Engineer: The target is a YqcC-like domain-containing protein from Armatimonadota, with this sequence: MNKSEQLRQAFENIVNEMKTCGAWDAPAPAPEAYENMGAFGMKTMALEQWLKYVFVPAVQECVDGKRPWPPTSSVGAHAIREFDGANDRAELVSRLCEFDHLFRG

The starting design is a helical minibinder of 92 residues: DEIIELFEFLAEFLKDLLEEIEDEEVREKVKELVEEFIKEQKKVLKKGKKKAAIKLFKKTRRSIAKIVGKDNLKILVDLNFLAMFVMFEEEQ

Modelled complex:
């Protein structure tokens, strides 16, 4: 399986797990929440909100061939810390880490 | 060089954002910021100043967000996505 197919599959696995574990039910953030200049929407939205309304739309454009893939990914590394102790997010963290591992570094 | 590859990606991403700005006056202001960023980033990276390159990107991203405002939600979302790639500004 080539890298593009691996990236598509890993992304789909993230979305499917978000639906399974309930993260997909995250409400849309207020527009002001996106003005936060920190990573992952920290301080202005939950990671589930950032995943659904920022990460997923951006990666979907890469999967659709509308934008080049970024050279790195750290969403899995962040999710490990953010969801520490949240057992209902353990599988989501795993899917995010599998996605990260497809990128250098 | 991985840092060069990252900033080439960021530059291309910012250029693509210009196509999503409907207001010509706003688009021209953002275009000036993006062109200045690309020019200065090359100089800073040639000197090996990685932390300065990160700070320049963060300043540029913040300036763009202020100009486009809440009425350009898609652009704010995209700028928020880009923060992931410079989260290691742990030089604080």

Where does it sit on the target?

Analyst: Binder helix 4 lies against target residues including Y34, W50, V54 and F55, while helix 1 follows the target loop from R67 to P71. The structures are models, and every effect on binding is calculated rather than measured. Each variant is built on and compared with the reference, the best design so far.

Engineer: What do F13R and D78E do? Binder F13 rests against target R67, and D78 forms a salt bridge with it.

Analyst: The variant is predicted to bind far worse, with no reliable placement on the target. An arginine beside target R67 may be repelled, though the longer acid could also be responsible.

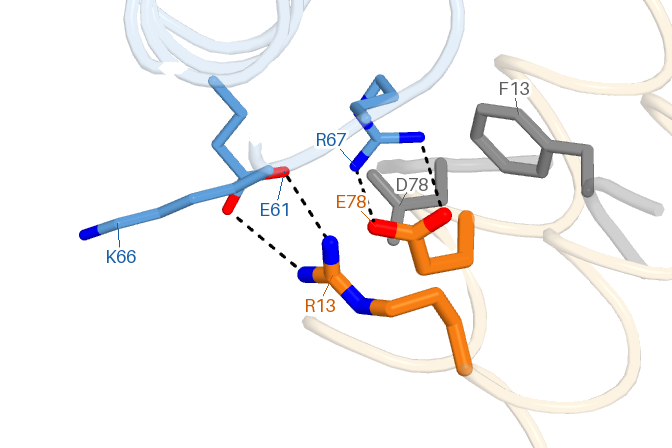
Binder mutations D78E and F13R near target E61, K66 and R67, with old side chains gray, new ones orange and target residues blue. In every panel, a dashed line is a polar contact in that particular model; the text follows the consensus of the predictions, so the two can differ.

Engineer: And L6F, F9Y and F81Q? L6 touches target P71, F9 lies along target P68 to P71, and F81 meets target F55 and A58.

Analyst: Predicted binding is much worse, and the complex is too uncertain to assign contacts. Polar glutamine probably suits that hydrophobic patch poorly, but its effect is not isolated.

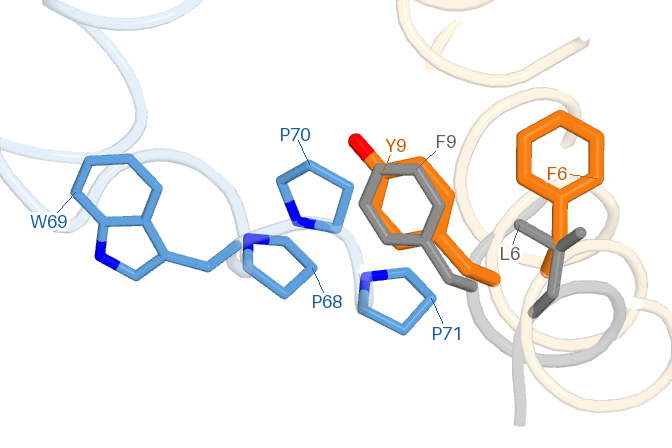
F9Y and L6F beside target P68, W69, P70 and P71.

Engineer: How about E5N, E20Q and A83V? The glutamates pair with target R104 and R67 respectively, and A83 touches target A39.

Analyst: This is predicted to bind far worse. V83 still touches target A39, but neither amide keeps a steady contact, and binder R61 leaves target M37. The lost salt bridges are a plausible cause.

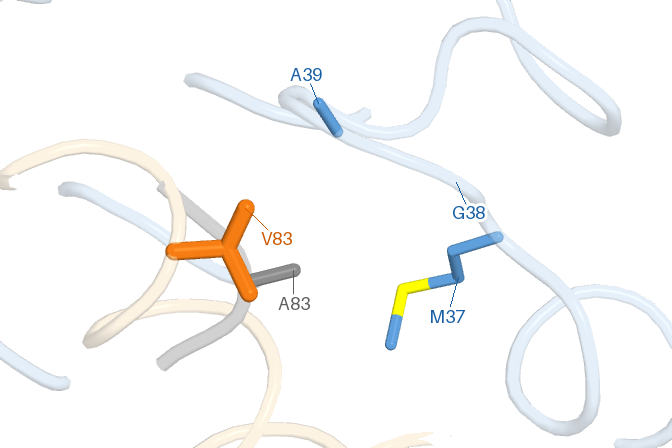
A83V with target M37, G38 and A39.

Engineer: What of R61L, L76N and D78W? R61 hydrogen-bonds to the backbone of target M37, L76 grazes target Y34, and D78 pairs with target R67.

Analyst: The variant is predicted to bind worse. L61 contacts target M37, N76 target Y34, and W78 target A58, E61 and R67. That packing may not repay the lost hydrogen bond and charge pairs, including binder K74's with target E61.

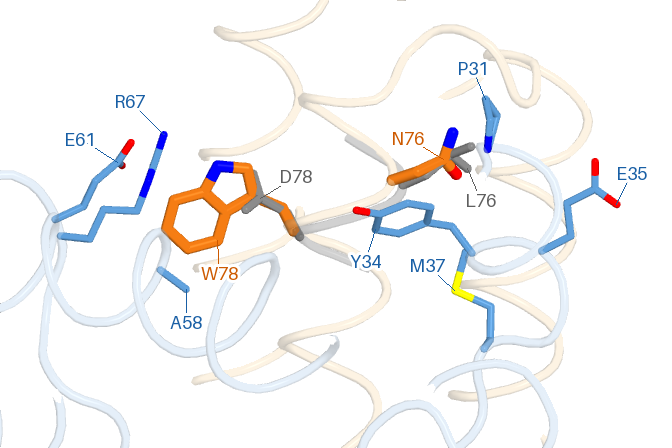
D78W and L76N among target Y34, A58, E61 and R67.

Engineer: Suppose those same partners of target M37 and R67 change by R61D and D78Q?

Analyst: Binding is predicted to be far worse, and no dependable arrangement emerges. Aspartate may be unable to replace arginine's backbone bond, and neutral glutamine cannot form a salt bridge.

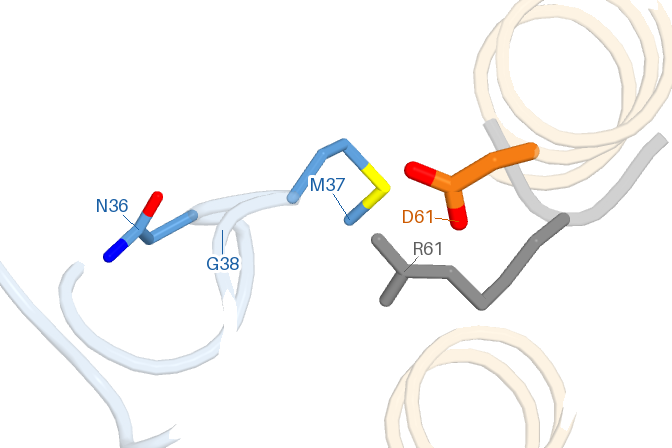
R61D laid onto the reference's pose, near target N36, M37 and G38.

Engineer: And R61K with R62M? Both arginines lean on target M37.

Analyst: That pair is predicted to bind much worse. K61 keeps the backbone hydrogen bond, but M62 only brushes target N36. Neither packs against target M37 now, which may matter even though binder N80 does.

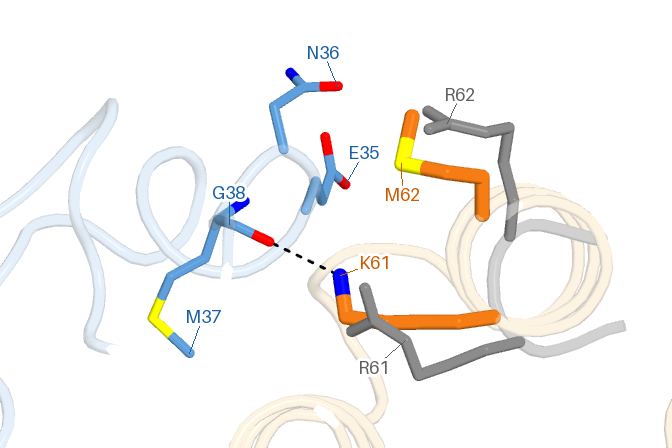
R61K and R62M beside target E35 through G38.

Engineer: What about F9I, K70Y and D78Y? F9 covers target P68 to P71, while K70 and D78 form salt bridges with target E32 and R67.

Analyst: The prediction is far worse binding, without a trustworthy pose. Removing both charges and the ring against the loop offers several possible causes.

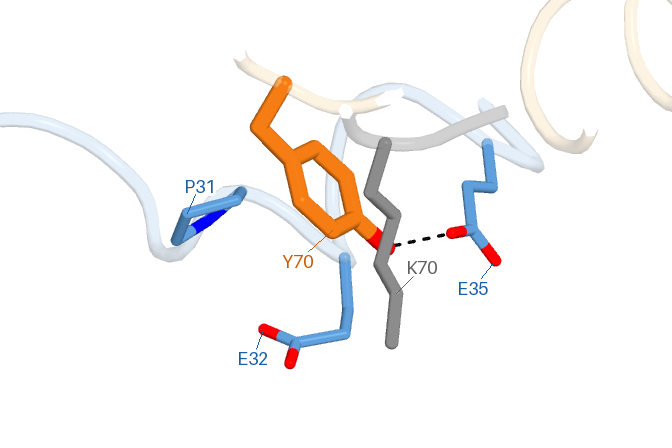
K70Y near target P31, E32 and E35.

Engineer: How do L6Y and L17I fare? L6 touches target P71, and L17 hardly reaches target R67.

Analyst: The variant is predicted to bind far worse. Y6 keeps target P71 and adds a hydrogen bond to target T72, while I17 stays marginal. Binder R61 and A83 lose packing, but the contacts do not clearly explain so large a drop.

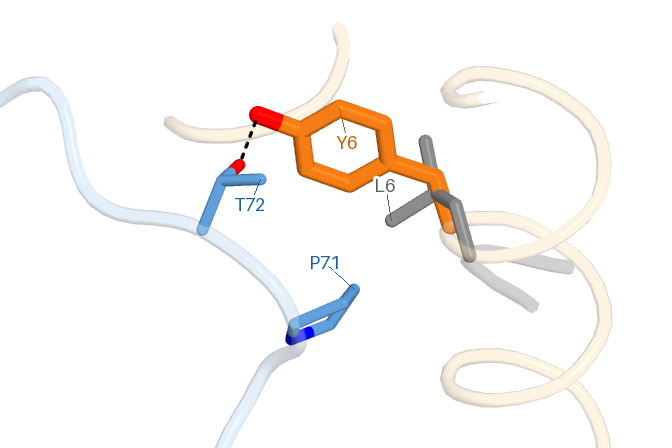
L6Y with target P71 and T72.

Engineer: Take E20K, R61Q and F81L. E20 pairs with target R67, R61 holds target M37, and F81 meets target F55 and A58.

Analyst: Much worse binding is predicted, and the binder's position is unresolved. Lysine may repel target R67, and leucine may fill the hydrophobic patch less fully than a ring.

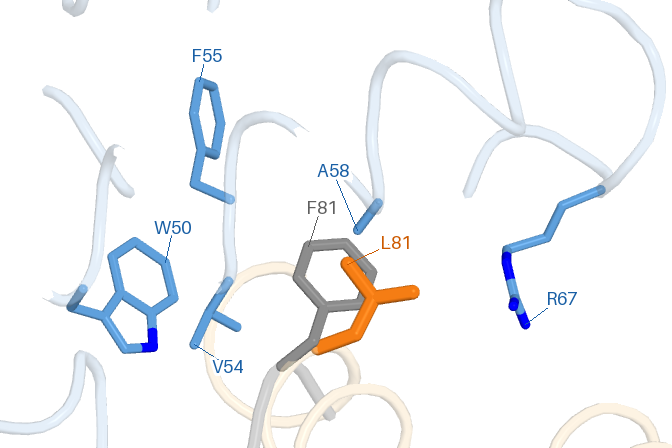
F81L among target W50, V54, F55 and A58.

Engineer: What happens with E5D and D78Q? E5 contacts target P71 and R104, and D78 pairs with target R67.

Analyst: This is predicted to bind far worse. D5 keeps its salt bridge but leaves target P71, and Q78 merely rests against target A58 and R67. The charge at binder position 78 may matter, although it has not been changed alone.

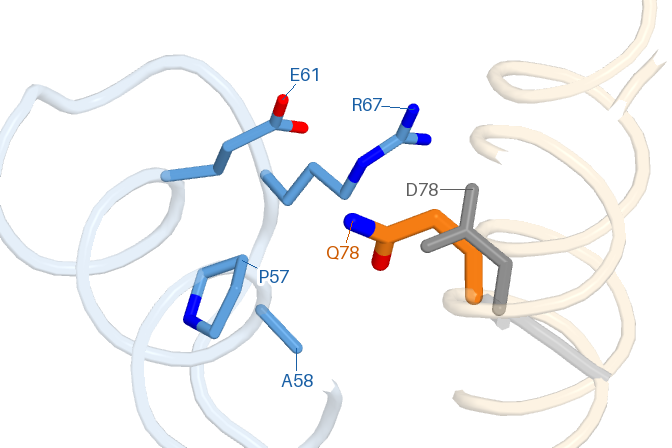
D78Q beside target P57, A58, E61 and R67.

Engineer: And K74M with A83L? K74 forms a salt bridge with target E61, and A83 sits against target A39.

Analyst: Predicted binding is far worse. M74 touches target P57 and E61 without a charge pair, and L83 meets target G38 and A39. As in the variant containing A83V, binder R61 loses target M37, suggesting that bulk here disturbs the neighbouring fit.

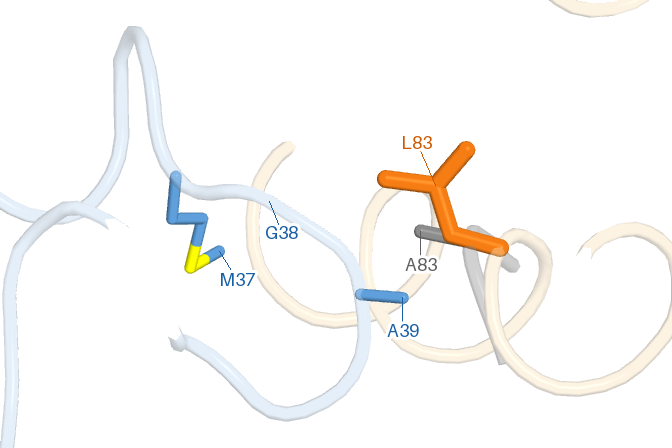
A83L with target M37, G38 and A39.

Engineer: How about E20D and V77A? E20 pairs with target R67, and V77 lies against target Y34 and V54.

Analyst: This variant is predicted to bind better and becomes the reference. D20 pairs with both target K66 and R67, while A77 keeps valine's partners. Binder E12, L76 and F81 gain packing against target P68, Y34 and V59 respectively. Shorter side chains may let the helices settle more snugly, though neither mutation can be credited alone.

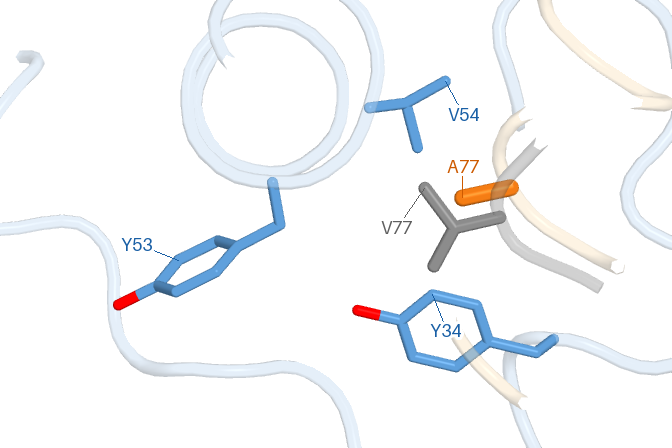
V77A beside target Y34, Y53 and V54.

Engineer: With those carried forward, what do L6M, E12Y and F13L do? L6 now grazes target P71, E12 touches target P68, and F13 spans target R67 and P68.

Analyst: The variant is predicted to bind much worse. M6 and Y12 rest on target P71 and P68, but L13 keeps only target R67, which loses binder D16 and D20. The phenyl ring may support that cluster.

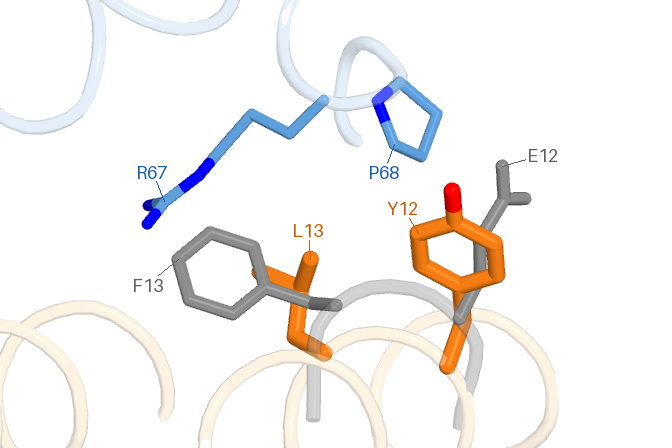
F13L and E12Y near target R67 and P68.

Engineer: What of F9L, F85A and F88N? F9 covers target P68 to P71, F85 meets target P70 and T72, and F88 touches target F40 and S74.

Analyst: Far worse binding is predicted. L9 and A85 reach only target P71, and N88 hydrogen-bonds to target T72 and S74. Those bonds probably cannot replace the broad aromatic packing.

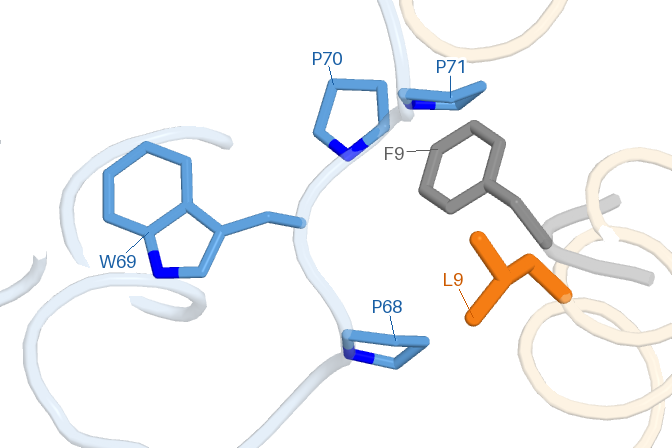
F9L along target P68 to P71.

Engineer: And L73V with F88H? L73 contacts target P31 and Y34, and F88 target F40 and S74.

Analyst: Predicted binding is essentially unchanged, so the reference stays. V73 keeps the same partners, while H88 has no lasting contact. That suggests binder F88 contributes little.

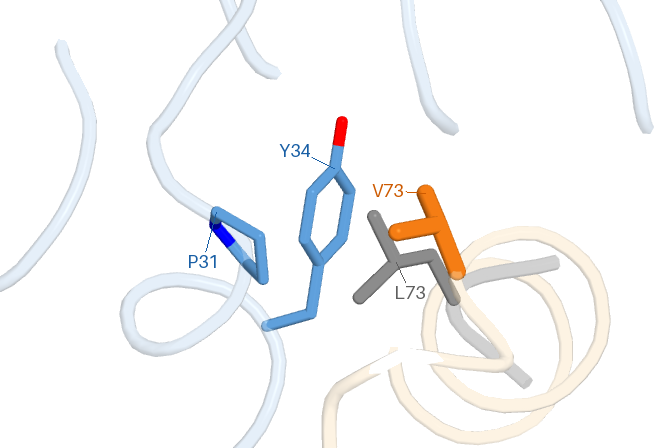
L73V with target P31 and Y34.

Engineer: How do F13L and L17A fare? F13 spans target R67 and P68, and L17 skims target R67.

Analyst: This pair is predicted to bind far worse. L13 loses target P68, A17 makes no steady contact, and binder D20 again parts from target R67. The smaller side chain at position 13 is a likely contributor.

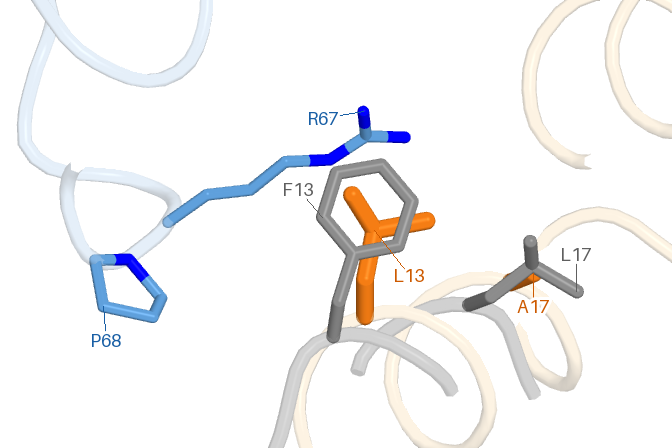
F13L and L17A beside target R67 and P68.

Engineer: Suppose F13L, at that same contact, comes with L76F, where leucine touches target Y34?

Analyst: Again, predicted binding is much worse. F76 keeps target Y34, but L13 misses target P68, and binder F81 loses target F55. F13L is the common suspect, though it always has company.

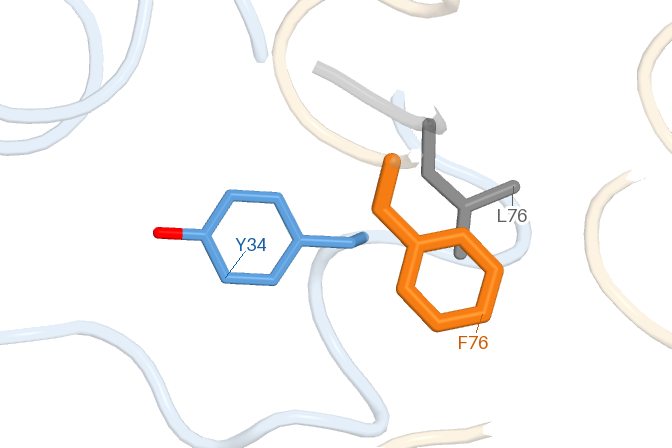
L76F next to target Y34.

Engineer: What about F9W, D16T and M84F? F9 lies along target P68 to P71, D16 touches target R67, and M84 meets target F40 and W50.

Analyst: The variant is predicted to bind better and becomes the reference. W9 keeps the loop packing and adds hydrogen bonds to the backbone of target P68 and W69. T16 hydrogen-bonds to target R67, and F84 contacts target W50, S74, V75 and H78. Tryptophan offers a hydrogen-bond donor that phenylalanine lacks, and F84 may fill its site more fully, but the contributions cannot be separated.

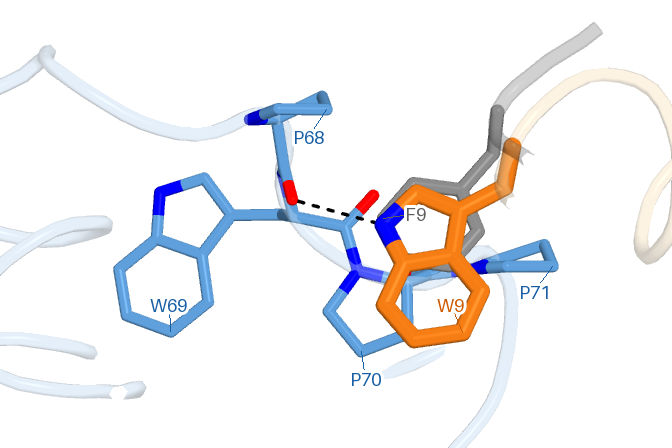
F9W along target P68, W69, P70 and P71.

Engineer: Which design is best overall?

Analyst: The one carrying F9W, D16T, E20D, V77A and M84F, which has a confidently modelled interface and is predicted to bind far better than the start: DEIIELFEWLAEFLKTLLEDIEDEEVREKVKELVEEFIKEQKKVLKKGKKKAAIKLFKKTRRSIAKIVGKDNLKILADLNFLAFFVMFEEEQ

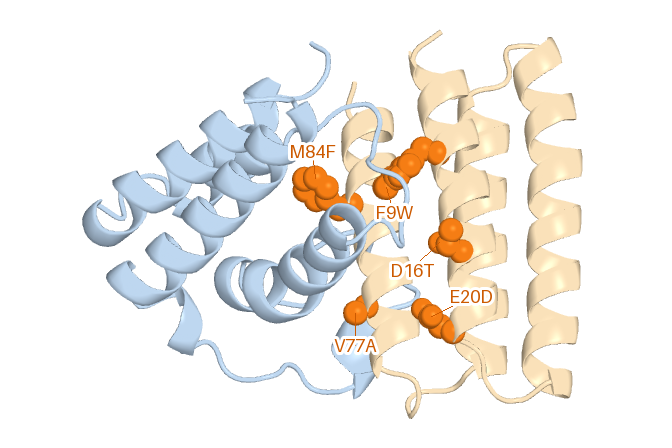
The whole final complex, with the target pale blue, the binder pale orange and side chains that differ from the start as orange spheres.

Engineer: So what does this target want from a binder?

Analyst: The mutations come in groups, so single-position preferences are inferences. The predictions favor aromatic rings along the target's proline-rich loop, supplied by binder W9, F13 and F85. On helix 4, they favor F81 against target V54, F55, A58 and V59, F84 beside target W50, and small side chains at 77 and 83.

Around that packing, they favor polar partners: binder T16, D20 and D78 for target R67, binder K74 for target E61, binder E5 for target R104, and binder R61 and N80 for the backbone of target Y34. Binder positions 73 and 88 appear to tolerate some change. The predictions argue against removing the rings at 9, 13 or 81, enlarging 83, replacing R61, or trading salt bridges for extra packing.